Variants of a nanobody against a DUF7674 domain-containing protein from Streptomyces

Target, DUF7674 domain-containing protein: MSTPTWWSELLGASQVLAESDREEVREWRNKPDGEDLVVPTERDEDDVPPLTARLGLLAGAFCKNVPAMPSEERRRVLGVLERIMATESHEDRTAVGTGFLEPLLMAWDEGFDLRLIWGELGRESRSFCLALNEFWGVESPDWMRGE
Starting nanobody, numbered sequentially along the chain, as is the target: QVQLVESGGGPVEAGGSLRLSCAASGRTKYIFYVAWFRQAPGKEREFLSVLPWSSSRKSIADSVKGRFTMSRDPAKITVYLQMNGLKPEDTAVYYCAATLRSGYGLVSLEDFYDDWGQGTQVTVSS

Co-folded model of the target and the binder:
Amino acid sequence: MSTPTWWSELLGASQVLAESDREEVREWRNKPDGEDLVVPTERDEDDVPPLTARLGLLAGAFCKNVPAMPSEERRRVLGVLERIMATESHEDRTAVGTGFLEPLLMAWDEGFDLRLIWGELGRESRSFCLALNEFWGVESPDWMRGE
Amino acid sequence: QVQLVESGGGPVEAGGSLRLSCAASGRTKYIFYVAWFRQAPGKEREFLSVLPWSSSRKSIADSVKGRFTMSRDPAKITVYLQMNGLKPEDTAVYYCAATLRSGYGLVSLEDFYDDWGQGTQVTVSS
Repeated sequence: MSTPTWWSELLGASQVLAESDREEVREWRNKPDGEDLVVPTERDEDDVPPLTARLGLLAGAFCKNVPAMPSEERRRVLGVLERIMATESHEDRTAVGTGFLEPLLMAWDEGFDLRLIWGELGRESRSFCLALNEFWGVESPDWMRGE
Repeated sequence: QVQLVESGGGPVEAGGSLRLSCAASGRTKYIFYVAWFRQAPGKEREFLSVLPWSSSRKSIADSVKGRFTMSRDPAKITVYLQMNGLKPEDTAVYYCAATLRSGYGLVSLEDFYDDWGQGTQVTVSS
């Protein structure tokens, strides 16, 4: 799948995430440092990890950086996710939901304090997380359901 | 590209147990889900179980719930299928499959998985 039109909006919300994605794309391509100024061919632009893998890597970077991330930057990232969840195609909503939001829940399983950001997730994002817990047979705690 | 190698199959008597392993190599950092399927002679592939690569979450098909358990060793690039209470009807080639795509509603569909092992034969005698 090619890079969606909202990709630059997501990376634009956080320089930390943009840098993380640049590093991950470089690792995927196995390119030497310092070659990024070459104008890419169409093949080079498409030589990226699958969309949901890129999103999952971004979600990991987000969780790692949340404790030190300015609250406005954190809200911007989560706001872009909610816009996609609320207004984009079914395919794009599914990609963000399963590619970014599901990894947030997986990080929660492994010790990430999801309460730090739960209240800043929008309604569509929270609803998707609740459905994911139900699918996997994980009980959603009261603070997820109570709002 | 992910390479998958199943092992642990073989003959077993009814009521017995086997533990299948699926060792992954290659671009394993990018795996999103790993699943077990099986195919009995003359039948279509049947979904058995799936887990997200980076989590302890898992889902298992109703037909084997209570008898089969999928797990992952976090220290290894390996997933397992523990099979207890085996019946002659469990005789099949067992496959491990991986996908780099997300889509939790698609996890039971064989076309969702891009990388497949060669399979390991399980034969349950009566």

Every structure and every effect below was computed from models of the interface; none was measured by experiment.

1. Variant S102D replaces a small polar residue in CDR3 with an acidic one. Bearing the S102D substitution, the binder is predicted to bind the target less strongly than the incumbent, here the starting design. Ser102 makes a backbone hydrogen bond to the target's Thr52, and its side chain bonds to Thr98 and packs against both. Asp102 keeps the Thr98 bond and some Thr52 packing but loses the backbone bond, a likely reason for the decline. The incumbent stays.

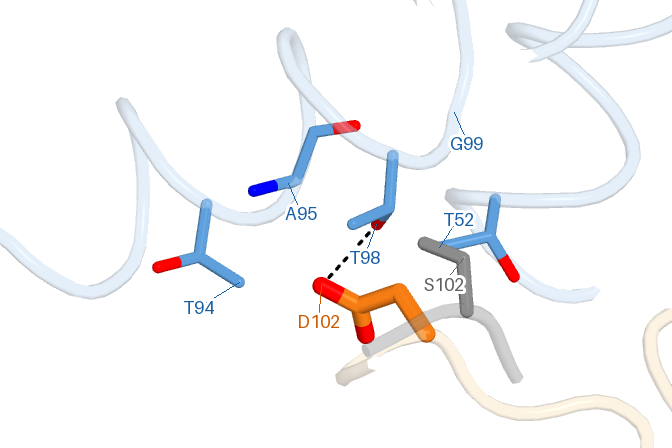
S102D in close-up, with the old side chain in gray, the new one in orange and target residues, including Thr52 and Thr98, in blue. Throughout, dashed lines are the polar contacts of just the one model drawn; the description keeps to bonds found in a majority of the models.

2. Variant S102F puts a large aromatic residue at the same CDR3 position. Note: S102F is expected to leave the complex with the target about as strong as before. Phe102 also gives up the backbone bond to the target's Thr52, along with the side-chain bond to Thr98. In return it packs over Leu51, Thr52, Thr94, Ala95 and Thr98, and this broader nonpolar contact may offset the lost polar ones. The starting design remains the incumbent.

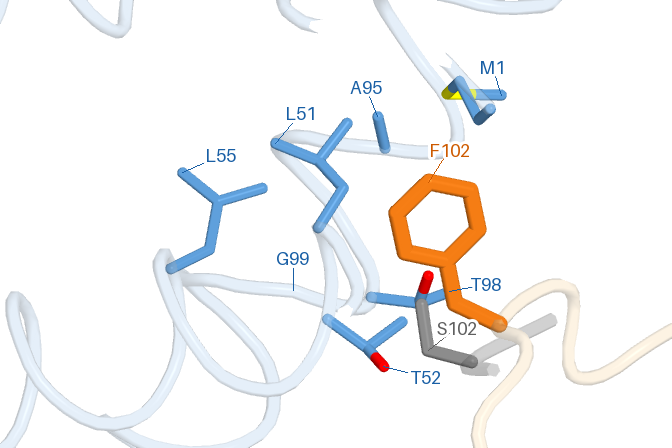
S102F in close-up, with target residues including Leu51, Thr52, Ala95 and Thr98.

3. Variant V107A shortens a nonpolar side chain in CDR3. One would expect the V107A variant, compared with the running best, to bind the target more weakly. Val107 packs against the target's Phe135, whereas Ala107 has no steady contact with the target at all. The smaller side chain probably leaves part of that aromatic surface uncovered. The change is not kept.

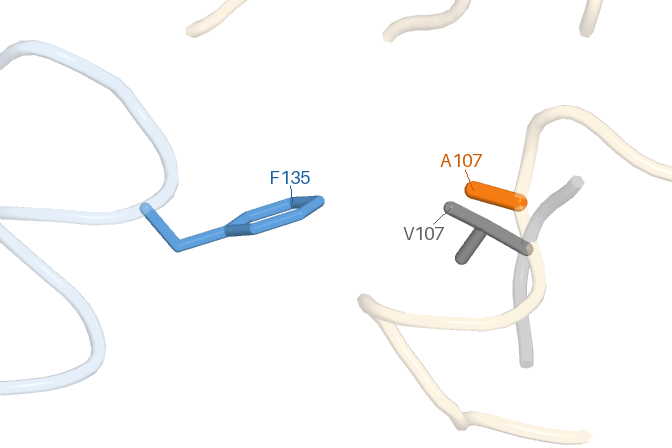
V107A in close-up, with the target's Phe135.

4. Variant L51R exchanges a nonpolar CDR2 residue for a positively charged one. It would seem that L51R leaves predicted affinity for the target higher, and the variant becomes the incumbent. The contacts do not explain why: neither Leu51 nor Arg51 steadily touches the target, and the only recorded shift is a loss, as the binder's Tyr30 no longer packs on the target's Pro49.

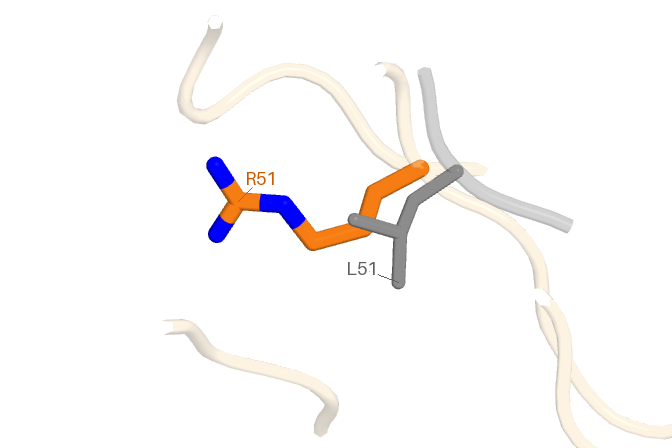
L51R in close-up, where no target residue is close enough to be drawn.

5. Variant P52I, built on L51R, swaps one nonpolar CDR2 residue for another. With P52I, the binder is expected to bind less tightly than the incumbent. Pro52 packs against the target's Met106 and Trp136; Ile52 keeps both contacts and adds one with Glu102. The contact list therefore offers no reason for the decline, and only shows that an extra neighbor need not help. Pro52 stays.

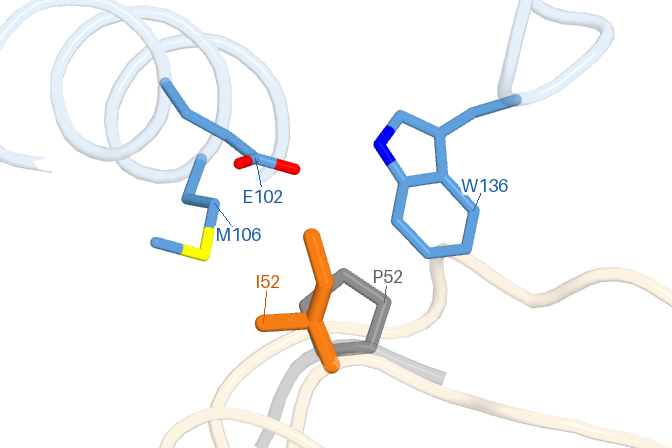
P52I in close-up, with target residues Glu102, Met106 and Trp136.

6. Variant Y30S trims a large aromatic residue in CDR1 to a small polar one. Bearing the Y30S substitution, the binder is predicted to bind the target far less strongly than the incumbent. Tyr30 lies against the target's Trp28 and Leu57. Ser30 still touches Trp28 and meets Pro50, but loses Leu57. The binder's Phe32 and Leu100 pick up new contacts, evidently not enough to compensate. The likeliest reason is the loss of a broad aromatic surface from a largely nonpolar patch. Tyr30 stays.

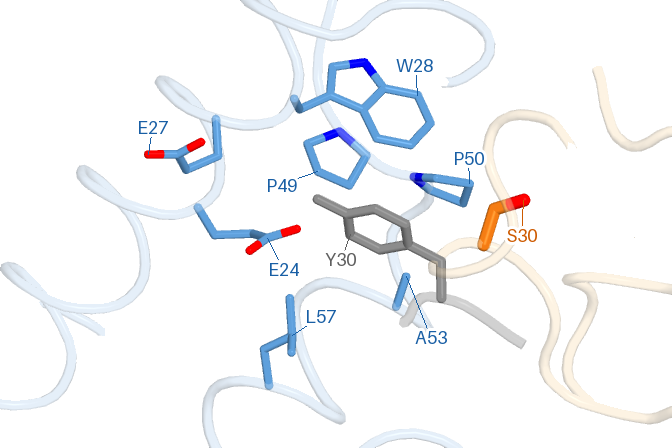
Y30S in close-up, with target residues including Trp28, Pro49, Pro50 and Leu57.

7. Variant R101K exchanges one positively charged CDR3 residue for another. Note: R101K is expected to leave the complex with the target essentially unchanged. Arg101 only grazes the target's Thr52, and Lys101 does the same. With the charge preserved and so little contact to alter, a flat result is unsurprising. The incumbent stands.

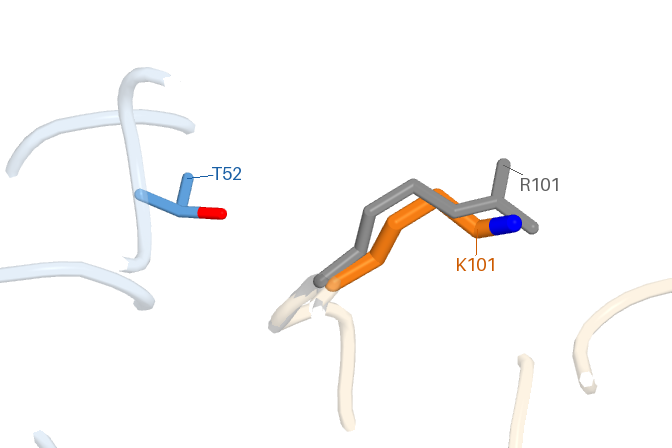
R101K in close-up, with the target's Thr52.

8. Variant D114S replaces an acidic CDR3 residue with a small, uncharged polar one. One would expect the D114S variant, compared with the running best, to bind the target about as tightly. Neither Asp114 nor Ser114 has a steady contact with the target, so the loss of the negative charge probably matters little here. The change is not carried forward.

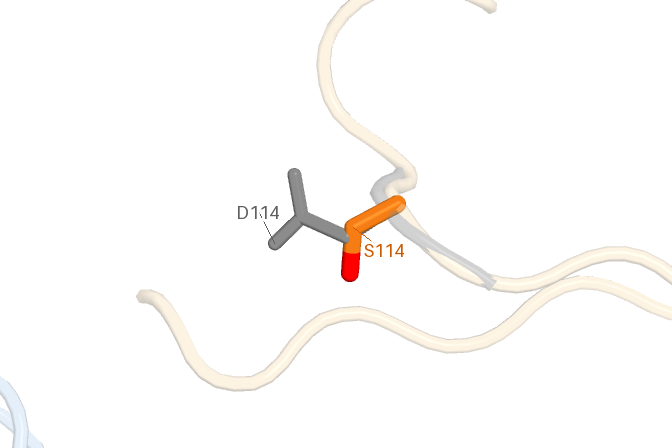
D114S in close-up, where no target residue is close enough to be drawn.

9. Variant R57E reverses the charge of a CDR2 residue. It would seem that R57E leaves predicted affinity for the target much lower. Arg57 forms a salt bridge with the target's Asp109, hydrogen-bonds to Asn133, and packs on Leu105, Asp109, Trp136 and Val138. Glu57 loses all of this and sets a second negative charge near Asp109, so repulsion is a likely contributor. The binder's Lys58 takes up a salt bridge with Asp109, but this does not rescue the variant. Arg57 stays.

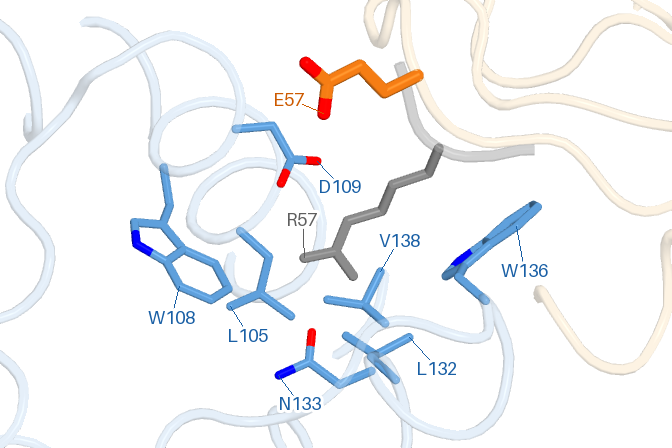
R57E in close-up, with target residues including Leu105, Asp109, Asn133, Trp136 and Val138.

10. Variant L100I exchanges two nonpolar side chains of similar size in CDR3. With L100I, the binder is expected to bind about as tightly as the incumbent. Leu100 lightly brushes the target's Thr52 and Ala53; Ile100 packs on Pro50 instead. One modest contact replacing another, with nonpolar character kept, fits the flat result. Leu100 stays.

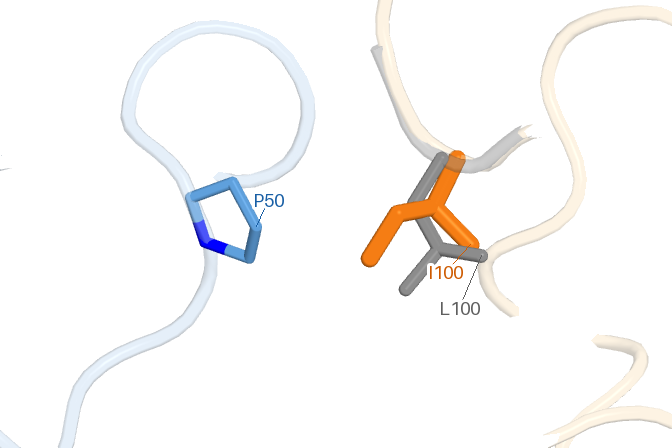
L100I in close-up, with the target's Pro50.

11. Variant S59R puts a long, positively charged residue in place of a small polar one in CDR2. Bearing the S59R substitution, the binder is predicted to bind the target more strongly, and it becomes the incumbent. Ser59 packs only on the target's Trp136. Arg59 keeps that contact, adds packing on Phe135 and hydrogen-bonds to the Phe135 backbone. The longer side chain's extra reach is the probable reason.

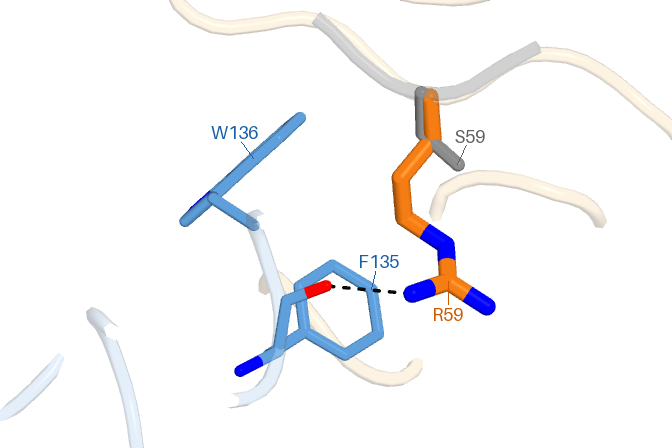
S59R in close-up, with target residues Phe135 and Trp136.

12. Variant Y33K, now on a background of L51R + S59R, replaces an aromatic CDR1 residue with a positively charged one. Note: Y33K is expected to leave the complex with the target about as strong as before. Tyr33 hydrogen-bonds to the target's Glu102 and packs on Glu102 and Trp136. Lys33 forms a salt bridge with Glu102 and still packs on Trp136, so one favorable pairing seems to stand in for another. Tyr33 stays.

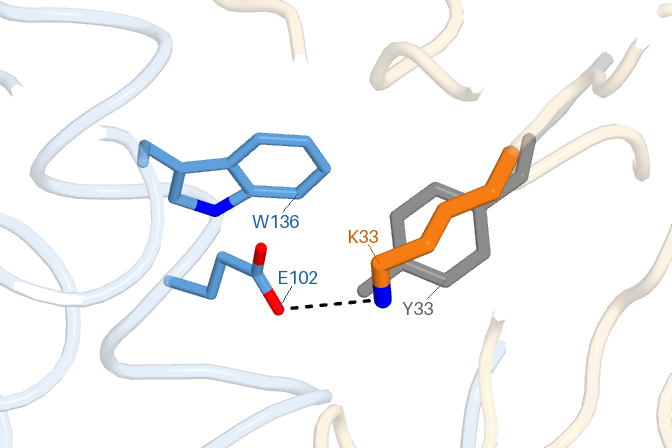
Y33K in close-up, with target residues Glu102 and Trp136.

13. Variant S102G returns to CDR3 and removes the side chain of Ser102. One would expect the S102G variant, compared with the running best, to bind the target more tightly; it becomes the incumbent. Gly102 gives up the side-chain contacts with the target's Thr52, Thr98 and Gly99 but keeps the backbone hydrogen bond to Thr52. Meanwhile the binder's Phe32 gains packing on Thr52 and Gly99, perhaps because the smaller residue leaves it room.

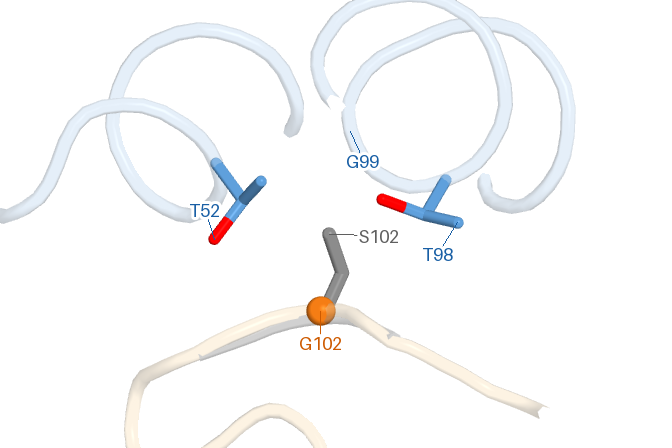
S102G in close-up, with target residues Thr52, Thr98 and Gly99.

14. Variant V50F enlarges a nonpolar CDR2 residue into an aromatic one. It would seem that V50F leaves predicted affinity for the target lower. Val50 packs on the target's Trp136, and Phe50 reaches Phe135 as well. Yet the binder's Val107 loses Phe135, Tyr104 loses Phe128 and Phe32 loses Met106. The added bulk may disturb these neighbors more than its own contact repays. Val50 stays.

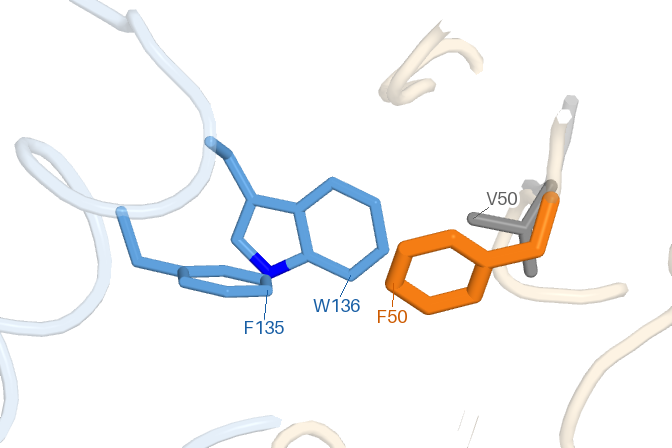
V50F in close-up, with target residues Phe135 and Trp136.

15. Variant Y33S cuts the CDR1 tyrosine down to a small polar residue. With Y33S, the binder is expected to bind less tightly than the incumbent. Ser33 has no steady contact with the target, so both the hydrogen bond to Glu102 and the packing on Trp136 disappear. Unlike lysine, serine is probably too short to replace them. Tyr33 stays.

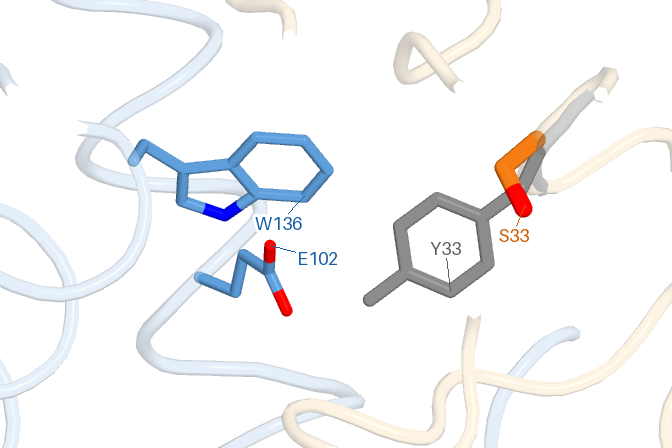
Y33S in close-up, with target residues Glu102 and Trp136.

The overall best is the incumbent from the thirteenth trial, L51R + S59R + S102G, predicted to bind far more strongly than the starting design: QVQLVESGGGPVEAGGSLRLSCAASGRTKYIFYVAWFRQAPGKEREFLSVRPWSSSRKRIADSVKGRFTMSRDPAKITVYLQMNGLKPEDTAVYYCAATLRGGYGLVSLEDFYDDWGQGTQVTVSS

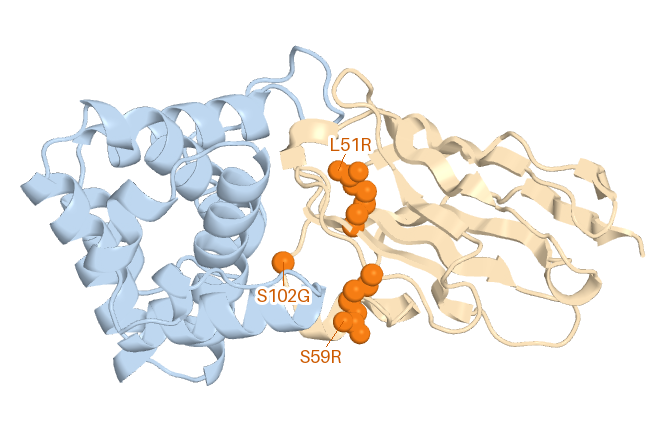
The whole final complex, with the target in pale blue, the binder in pale orange and the side chains that differ from the start as orange spheres.

What this target wants from a binder, as far as the predictions go, is a nonpolar, partly aromatic surface with a few well-placed charges. They favor a large aromatic at position 30, against the target's Trp28 and Leu57, and arginine at 57, paired with Asp109; a small polar residue at the first or an acidic one at the second is costly. Position 33 should reach both Glu102 and Trp136, which tyrosine and lysine do and serine does not. Arginine at 59 suits the Phe135 and Trp136 surface, while valine serves at 107 and at 50, where more bulk is disfavored. At 102, glycine that keeps the backbone bond to Thr52 is preferred, and aspartate is best avoided. Proline is favored over isoleucine at 52 and arginine over leucine at 51, though the contacts explain neither.